Engineer: How does an antibody grip a small, acidic protein whose hydrophobic patches lie among carboxylates? That is the problem posed by this acyl carrier protein from Actinomycetes.

The target is: MTTQPTDLDTLEKLVIQQIEEETGHQNVTLAGKLNELDMDSLTFSEVLMNLERQLGVGLDLVETFEINRDTSVADLLRAISAEL

The starting Fv is: VH: QVQLVQSGAEVKKPGSSVKVSCKASGGTYNAFAGSWVRQAPGQGLEWMGWIILYGGTTNYAQKFQGRVIITADESSNTAYMELNSLKSEDTAVYYCAKKRPRLLSDPLSTDTRALDIWGQGTMVTVSS VL: DIVLTQTPLSLPVSLGDQASISCRSSQSLLDSKGNTWLHWYLQKPGQSPKLLIYKVSNRYSGVPDRFSGSGSGTDFTLKISRVEAEDLGVYFCSQALDPKTRTFGAGTKLELK

Here is the predicted structure of the unmutated complex.
């Protein structure tokens, strides 16, 4: 069973938690850069799949979201929120 | 099913401002990421701007830069569009519109990345 | 800004005719992932616009198969194989290439002769 978060703080915590679980990094912040968090394409796909299950929403971000050296956790969170 | 309900029609004088509201209801999550589009009588659609509630990120069409302010209130699931220094040319129907989320619980749900949900429109008339 | 140019602006038809509406973009609407972000909307009199075709050629839910979209890069076409009365209204193309911006064409009014 999936539950959708009802506010932005809950969504933020969920996204950070999933990044920490899949990458092994701790104390991930919104300013954190995804490439510095060892976010390769496989890890990114795993994070997204877990989030889709928990949110009940298809994110389709593998096809549309660009990760470069400047891409932050906040950027990912904004992209996810736009799909909700 | 998500619905967008807009505030009622307004009559304004030149030089004044208008603030139109757009409330999202009927959905499970209401972090409003959406657009405002206007249509002058007998004319086409003009995209005015966009807001993503998370982080308060906005982007405005160049024509409206400096006159339009788009905001949102998460607690009430309401977005607002304010247009300042009104002129008679601003007489139009103002729409809010957003993308429908793709729900995994609905196998017929499709991601369009388009404006698939529209409010009913708010007529704003600017006359002296 | 990406400019979309629709032709014709007015298209008088008889019921049962084929109709063809063109949309030309000032720049390519193809992104780096291979998606082309060109959409078509129909606005019937007194109604809000409704999505008809997304990403060039995909019919939105409930849209009849007499509507088809095609094109690539900068040149796009919407076709109606046999016009019915419910198809009358104004057709807009729209682009969403940059996720932070949208633009619309000026519209094509499909109307009876």
């Amino acid at each position: 069973m999936t539950t959708q978060p009802t506010d932005l703080d809950t969504l933020e915590k969920l996204v950070i938690q999933q990044i920490e679980e899949e990458t092994g990094h701790q104390n991930v912040t919104l300013a954190g850069k995804l490439n510095e968090l060892d976010m390769d394409s496989l890890t990114f796909s795993e994070v997204l799949m877990n989030l889709e299950r928990q949110l009940g929403v298809g994110l389709d971000l593998v096809e549309t979201f660009e990760i470069n050296r400047d891409t932050s956790v906040a950027d990912l969170l904004r992209a996810i929120s736009a799909e909700l | 099913q998500v619905q967008l309900v807009q505030s009622g029609a307004e009559v304004k004088k030149p030089g004044s401002s208008v603030k139109v509201s757009c409330k999202a209801s009927g959905g499970t999550y209401n972090a409003f990421a959406g657009s405002w589009v206007r249509q002058a009588p007998g004319q086409g659609l003009e995209w005015m701007g966009w807001i993503i509630l998370y982080g308060g990120t906005t982007n405005y069409a160049q024509k409206f830069q400096g006159r339009v302010i788009i905001t949102a209130d998460e607690s009430s699931n309401t977005a607002y569009m304010e247009l300042n220094s009104l002129k008679s040319e601003d007489t139009a129907v103002y729409y809010c519109a957003k993308k429908r989320p793709r729900l995994l619980s609905d196998p017929l749900s499709t991601d369009t990345r388009a404006l698939d949900i529209w409010g009913q429109g708010t007529m704003v008339t600017v006359s002296s | 800004d990406i400019v979309l140019t629709q032709t014709p602006l007015s298209l008088p038809v008889s019921l049962g005719d084929q109709a063809s509406i063109s949309c030309r973009s000032s720049q390519s609407l193809l992104d780096s992932k291979g998606n082309t972000w060109l959409h078509w909307y129909l606005q019937k009199p007194g109604q809000s616009p409704k999505l008809l075709i997304y990403k060039v050629s995909n019919r939105y839910s409930g849209v009849p198969d007499r509507f088809s979209g095609s094109g690539s890069g900068t040149d796009f076409t919407l076709k109606i194989s046999r016009v019915e009365a419910e198809d009358l209204g104004v057709y807009f193309c729209s682009q969403a290439l940059d996720p932070k911006t949208r633009t619309f064409g000026a519209g094509t009014k499909l109307e009876l002769k």

Analyst: It has to cover those patches without crowding like charges together. Every structure and outcome here is a computational prediction, judged at the interface, and none is measured. Numbering runs sequentially along each chain. HC and LC mark the antibody's heavy and light chains, and unmarked residues are the target's.

Engineer: Are HC Y29F, A31Y and D111N together likely to harm binding?

Analyst: No, they are predicted to help, and this becomes the parent sequence. In CDR-H3, HC D111 sits close to D60 and E83, whereas the neutral asparagine hydrogen bonds to both, plausibly turning repulsion into attraction. In CDR-H1, HC Y31 reaches D7, L8, L11 and L84 and bonds to the D7 backbone, where alanine only grazes L8. HC F29 trades the tyrosine's contacts with P5, T6, D7 and L84 for Q4 and V57. No one change can claim the gain.

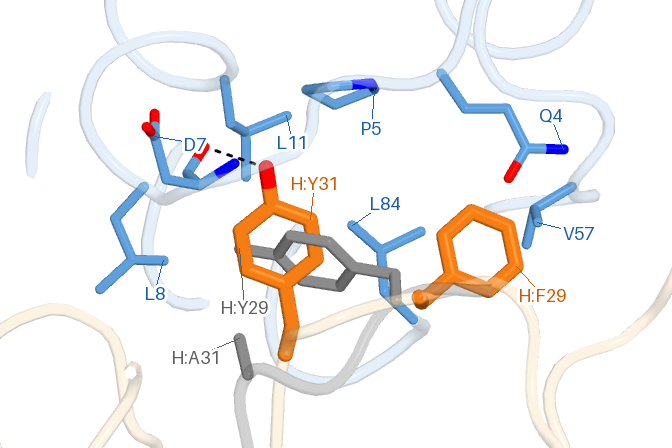
HC Y29F and A31Y near Q4, D7, L8, V57 and L84, with old side chains gray, new ones orange and target residues blue. These views use one predicted model apiece and draw its polar contacts as dashes; the text follows the consensus of the predictions, so the two can differ.

Engineer: Is complex formation favoured or disfavoured by HC Y31H, T57E and S105D?

Analyst: Neither, as modelled, so the parent stays. HC H31 keeps D7 and L8 and adds T6, but gives up L11, L84 and the backbone bond, which suggests those are dispensable. The new acids sit at positions that hardly engage the target.

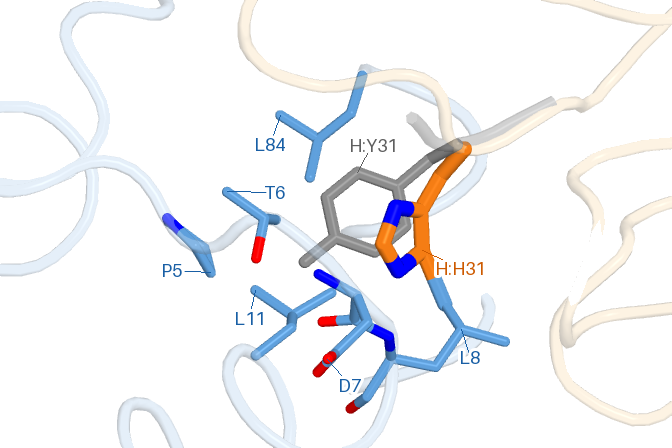
HC Y31H beside T6, D7, L8 and L11.

Engineer: How should HC R102S with L104P rank against the parent?

Analyst: Below it, by prediction. In CDR-H3, HC S102 keeps the backbone bond to G58 but loses arginine's salt bridge to D60. HC P104, having no amide hydrogen, loses leucine's backbone bond to G56, along with contact to E52 and G58. Either loss could matter.

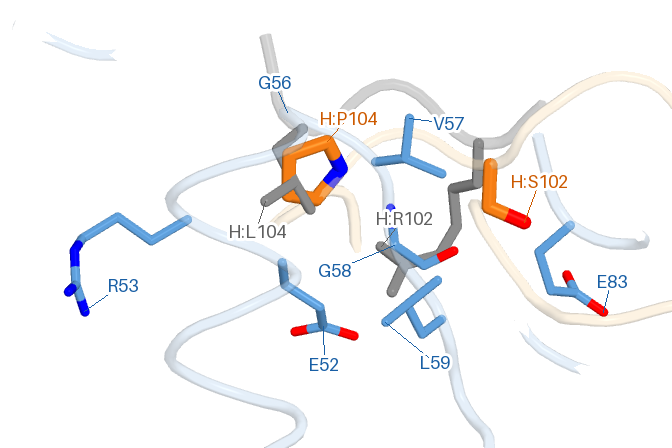
HC L104P and R102S along E52, G56, V57 and G58.

Engineer: Would HC Y31E and P101S be harmful?

Analyst: Yes, likely harmful. HC E31 holds none of the tyrosine's contacts, and a carboxylate seems ill suited to a patch of leucines beside D7. In CDR-H3, HC S101 swaps proline's nonpolar contact with L84 for a bond to its backbone.

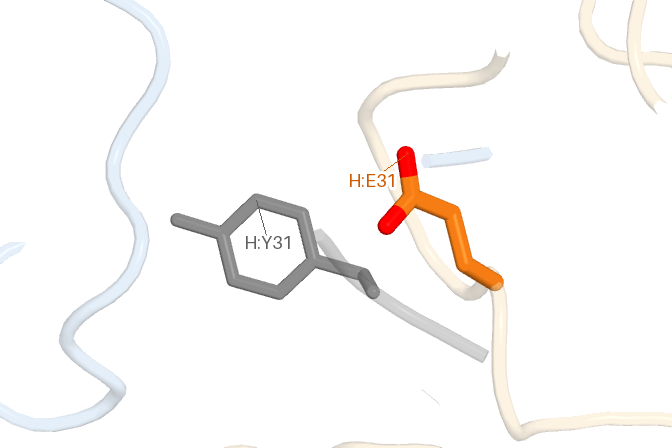
HC Y31E, with the old binder laid onto the new pose and no target residue near enough to draw.

Engineer: Do HC N30Y, A33E and L104Q favour the complex?

Analyst: They are predicted to disfavour it. HC Y30 gains D7 and L8, but its neighbour HC Y31 loses D7 and L84, so the rings may compete. HC E33 puts a charge against A82, where alanine rests in the parent. HC Q104 keeps the G56 backbone bond but loses G58.

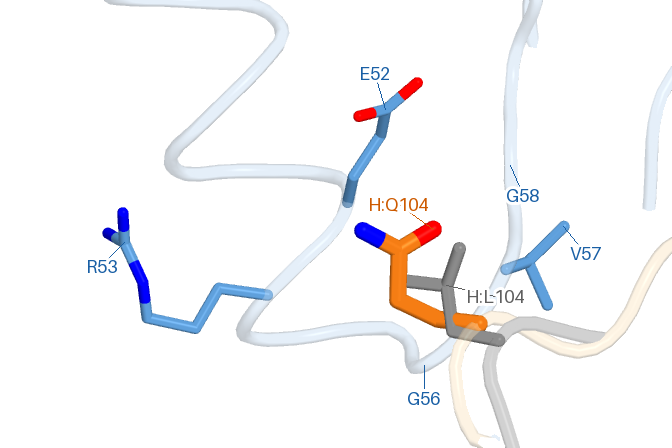
HC L104Q beside E52, G56, V57 and G58.

Engineer: Where does HC W50E with N111G rank?

Analyst: Below the parent in the prediction. HC G111 has no side chain to bond with D60 and E83, a plausible cost. In CDR-H2, HC position 50 makes no lasting contact with either side chain, though glutamate adds negative charge against an acidic partner.

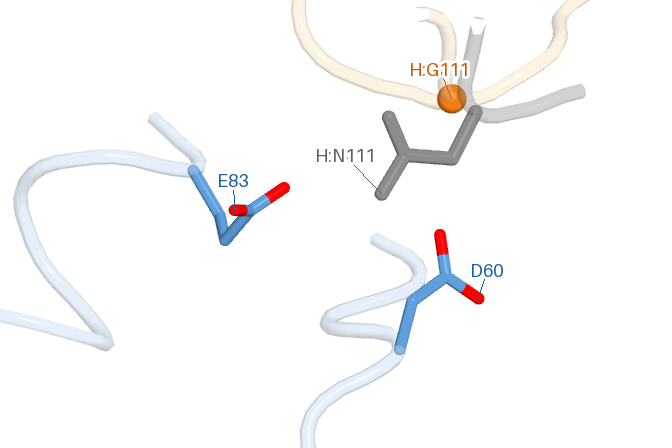
HC N111G near D60 and E83.

Engineer: Are HC R102S and L103Q likely to hurt?

Analyst: Yes, the predicted harm is large, and no reliable arrangement of the complex emerges. Serine again removes the charge that pairs with D60. HC L103 only brushes G56 and V57, so its contacts do not explain why this fares worse than the earlier serine variant. It may support the loop's shape.

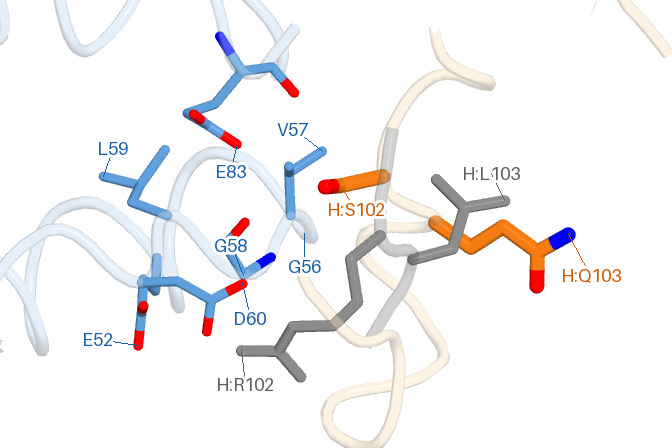
HC R102S and L103Q near G56, G58 and D60, with the variant laid onto the parent's pose.

Engineer: Is the complex favoured by HC Y54E and K99G?

Analyst: It is strongly disfavoured in the model, with no trustworthy placement. In the parent, HC Y54 of CDR-H2 lies against L8, L77 and R78 and bonds to E12, while HC K99 of CDR-H3 pairs with E83. Adding an acid near E12 while removing that lysine probably worsens the charge match.

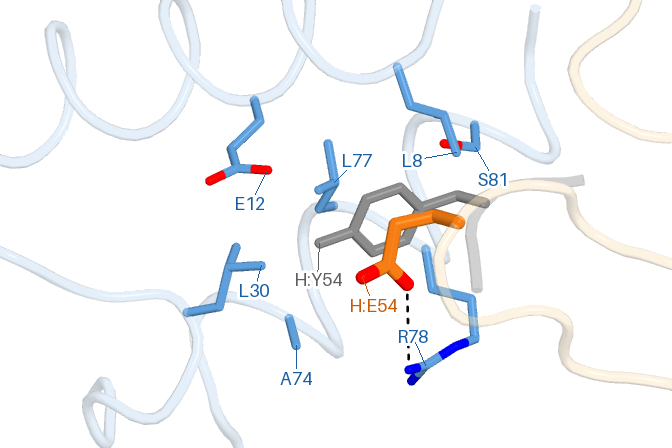
HC Y54E near L8, E12, L77 and R78.

Engineer: How do HC F29Y, P101H and R102Y rank?

Analyst: Far below the parent, by prediction, and the docking is too uncertain to read new contacts. Tyrosine at HC 29 is tolerated in the starting design, so suspicion falls more on CDR-H3, where histidine replaces the proline against L84 and tyrosine cannot form the salt bridge to D60.

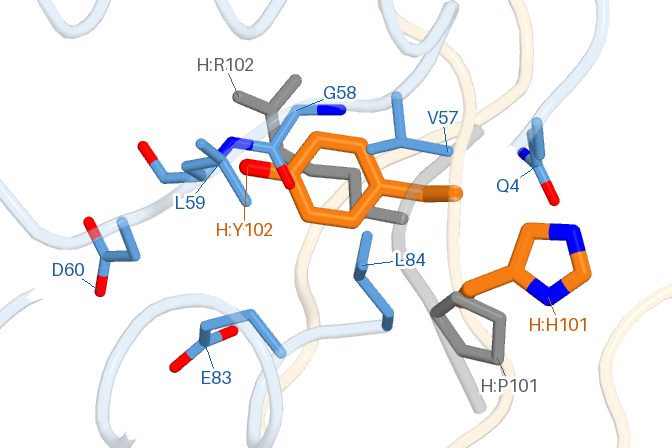
HC R102Y and P101H near G58, D60 and L84.

Engineer: Should HC T28I and Y31I harm binding?

Analyst: No, they are likely beneficial, and both enter the parent sequence. In CDR-H1, HC I28 rests against Q4, which threonine only skims. HC I31 keeps just L8 of the tyrosine's partners, while HC W50 gains A82 and LC W37 gains E63. Compact nonpolar side chains may let the wider interface settle.

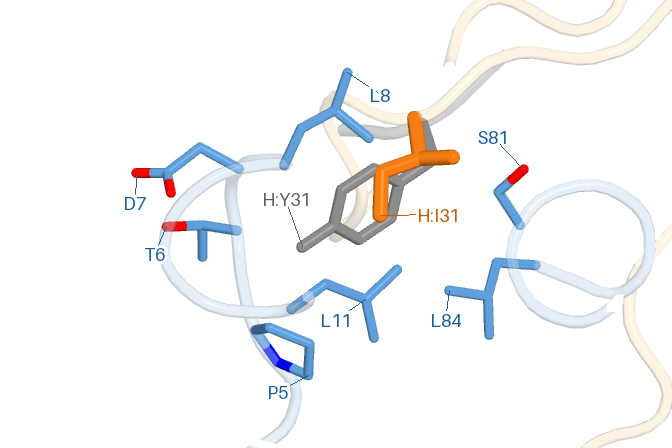
HC Y31I near D7, L8, L11 and L84.

Engineer: Do HC I28Q, P101M and L103S favour or disfavour formation?

Analyst: They are predicted to disfavour it heavily, leaving no dependable model of the complex. The step replaces the isoleucine on Q4 and the proline on V57 and L84. It also makes HC 103 polar again, which fits a structural role for that leucine without proving one.

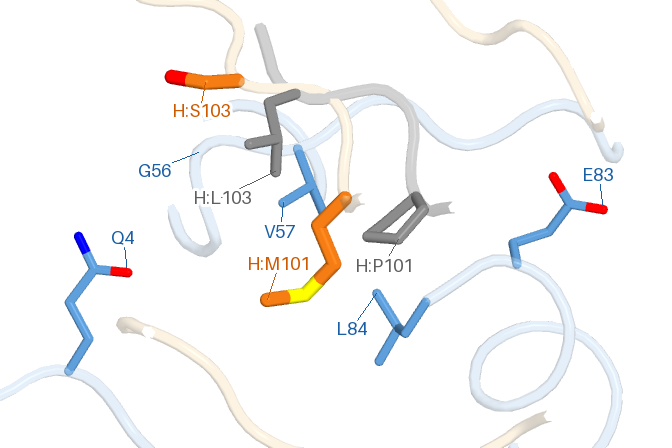
HC P101M and L103S near G56, V57 and L84.

Engineer: Where would you place HC P101V, L104F and R113Y?

Analyst: Below the parent, as computed. HC V101 and F104 keep their predecessors' partners. In CDR-H3, HC Y113 reaches D60, T64 and E83, where arginine only grazes E63. However, HC K99 loses its salt bridge to E83, and the new contacts with A82 and E63 from the tryptophans disappear. These losses may outweigh the tyrosine's reach.

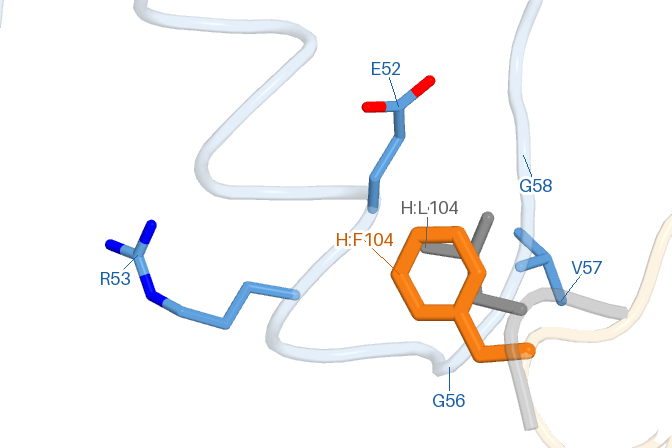
HC L104F against E52, G56, V57 and G58.

Engineer: Are HC L103I and LC P99L likely to be harmful?

Analyst: Yes, that is the prediction. HC I103 stays as peripheral as leucine. In CDR-L3, LC L99 meets A79 instead of proline's partner T64, while LC K100 loses F65 and LC W37 loses E63. The proline may help position the light chain.

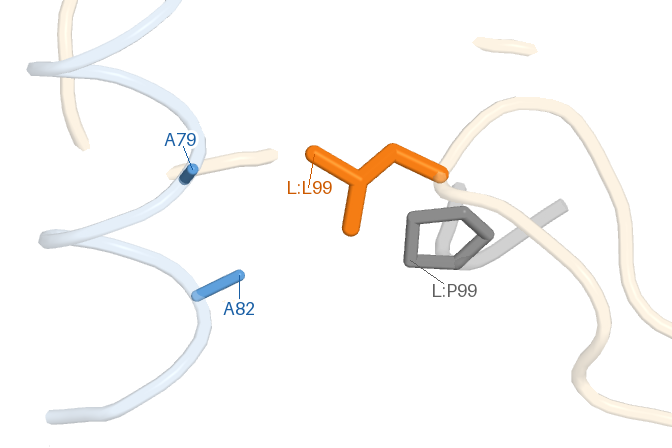
LC P99L near A79 and A82, with the old binder laid onto the new pose.

Engineer: Is formation favoured by HC N30T, L53K and T112R?

Analyst: It is strongly disfavoured in the prediction. In CDR-H2, HC K53 largely gives up leucine's contact with L8. HC T30 only grazes T6, HC R112 finds no partner, and HC N111 loses its bond to D60. Extra positive charge apparently does not suffice, even on this acidic target.

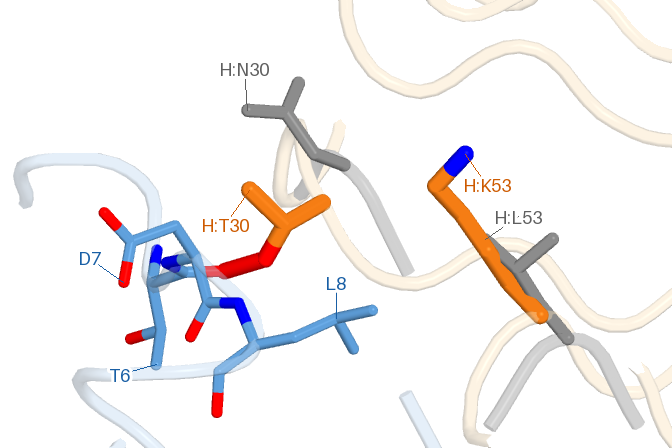
HC N30T and L53K near T6, D7 and L8.

Engineer: How does HC I31V with Y54H rank?

Analyst: Below the parent, as modelled. HC V31 still touches L8, and HC H54 keeps L8 and L77 but loses R78. Light chain contacts with E63, T64 and F65 also fall away, so the cost may lie far from either change.

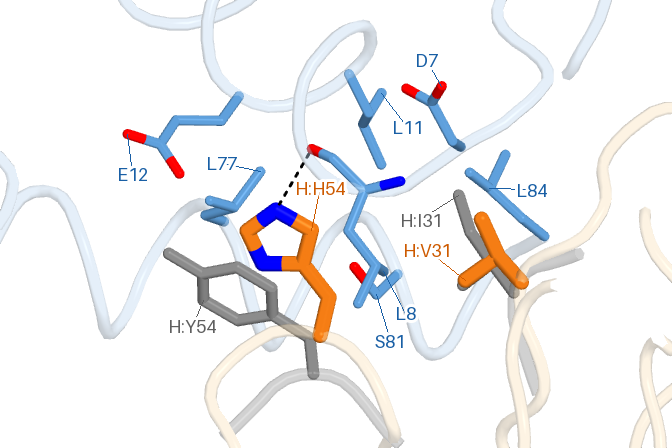
HC Y54H and I31V near L8, L11 and L77.

Engineer: Would HC Y54N and P101R harm binding?

Analyst: No, they are predicted to be beneficial, and this becomes the parent sequence. The antibody repositions on the target. HC N54 meets F65, leaving the tyrosine's site at L8, L77 and R78, while HC F29 gains D7 and L8. HC R101 retains proline's contacts with V57 and L84, presumably through its aliphatic stem, and its charge may suit the acidic surroundings. The gain belongs to the pair and may owe much to the new orientation.

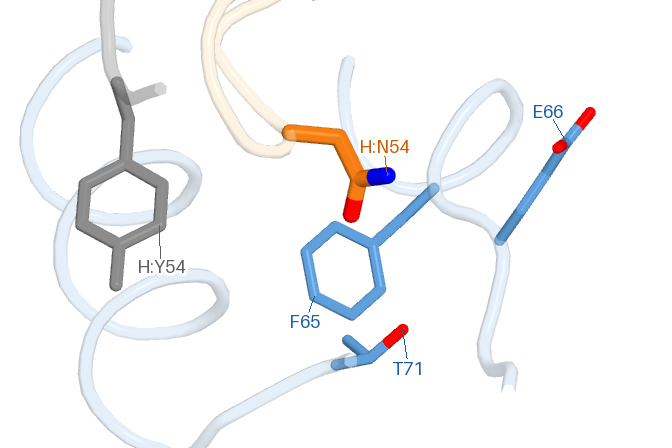
HC Y54N near F65, E66 and T71, with the old binder laid onto the new pose.

Engineer: Do HC N111G and LC K100Y favour the complex?

Analyst: They are predicted to disfavour it greatly. HC G111 bonds to D60 through its backbone but loses asparagine's bond to E63. LC Y100 gives up lysine's contact with T64 and salt bridge to E66, landing at R78 and A79. The antibody moves again and HC F29 loses D7 and L8, suggesting those polar links help hold the orientation.

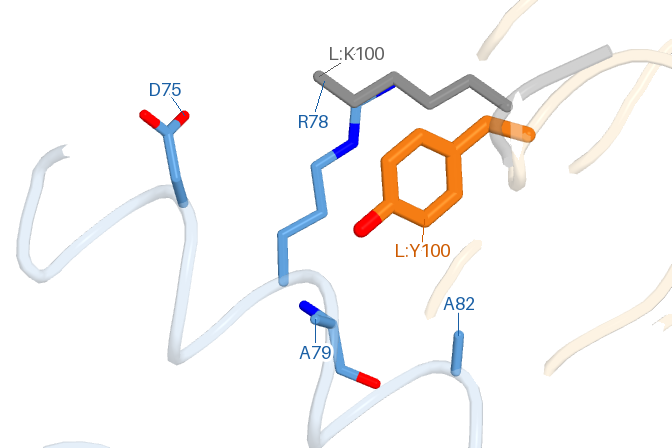
LC K100Y near R78 and A79, with the old binder laid onto the new pose.

Engineer: How should HC I52Q with N54W rank?

Analyst: Below the parent, by prediction. In CDR-H2, HC Q52 bonds to T64, which isoleucine only skims. HC W54 lies against D75 and R78 instead of F65, the binder reorients, and HC L53 loses A82. The bulky ring may not fit the parent's orientation.

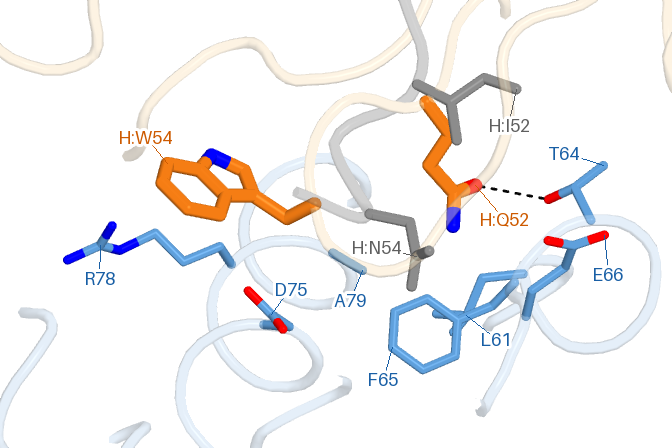
HC N54W and I52Q near T64, F65, D75 and R78.

Engineer: Which design comes out best overall?

Analyst: The one carrying HC T28I, Y29F, A31I, Y54N, P101R and D111N. It is predicted to bind far better than the start, with moderate confidence in its interface.

Its sequence is: VH: QVQLVQSGAEVKKPGSSVKVSCKASGGIFNIFAGSWVRQAPGQGLEWMGWIILNGGTTNYAQKFQGRVIITADESSNTAYMELNSLKSEDTAVYYCAKKRRRLLSDPLSTNTRALDIWGQGTMVTVSS VL: DIVLTQTPLSLPVSLGDQASISCRSSQSLLDSKGNTWLHWYLQKPGQSPKLLIYKVSNRYSGVPDRFSGSGSGTDFTLKISRVEAEDLGVYFCSQALDPKTRTFGAGTKLELK

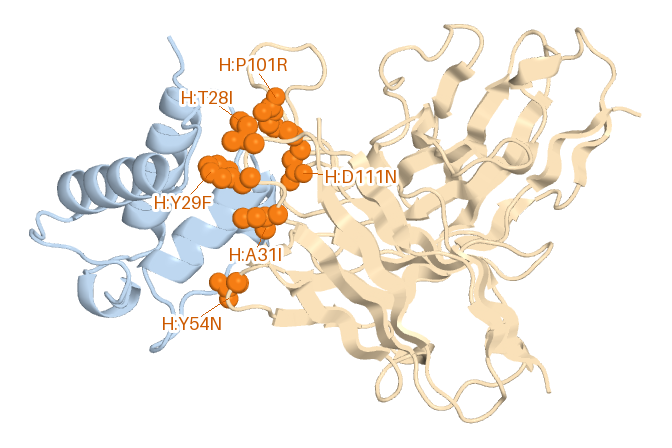
The whole final complex, with the target pale blue, the binder pale orange and side chains that differ from the start as orange spheres.

Engineer: What does this target want from a binder?

Analyst: Since changes always come in groups, the lessons for single positions are inferences. The predictions favour nonpolar side chains in CDR-H1, with HC I28 at Q4 and T6, HC F29 against L8, L11 and L84, and HC I31 at A82. In CDR-H2, they favour HC L53 on A79 and A82, and a small, neutral HC N54 by F65.

Along the target's G56 to G58 stretch, they favour keeping the backbone bonds of HC R102 and L104, with HC L103 between them and HC R101 against V57 and L84. The acids call for well-placed partners: HC K99 for D60 and E83, HC R102 for D60, HC R113 for E63 and LC K100 for E66. HC N111 supplies a neutral hydrogen bond donor among them.

The predictions count against acids beside the target's carboxylates, proline at HC 104, glycine at HC 111, polar replacements for HC L103, and positive charges that give up nonpolar contact without finding a partner.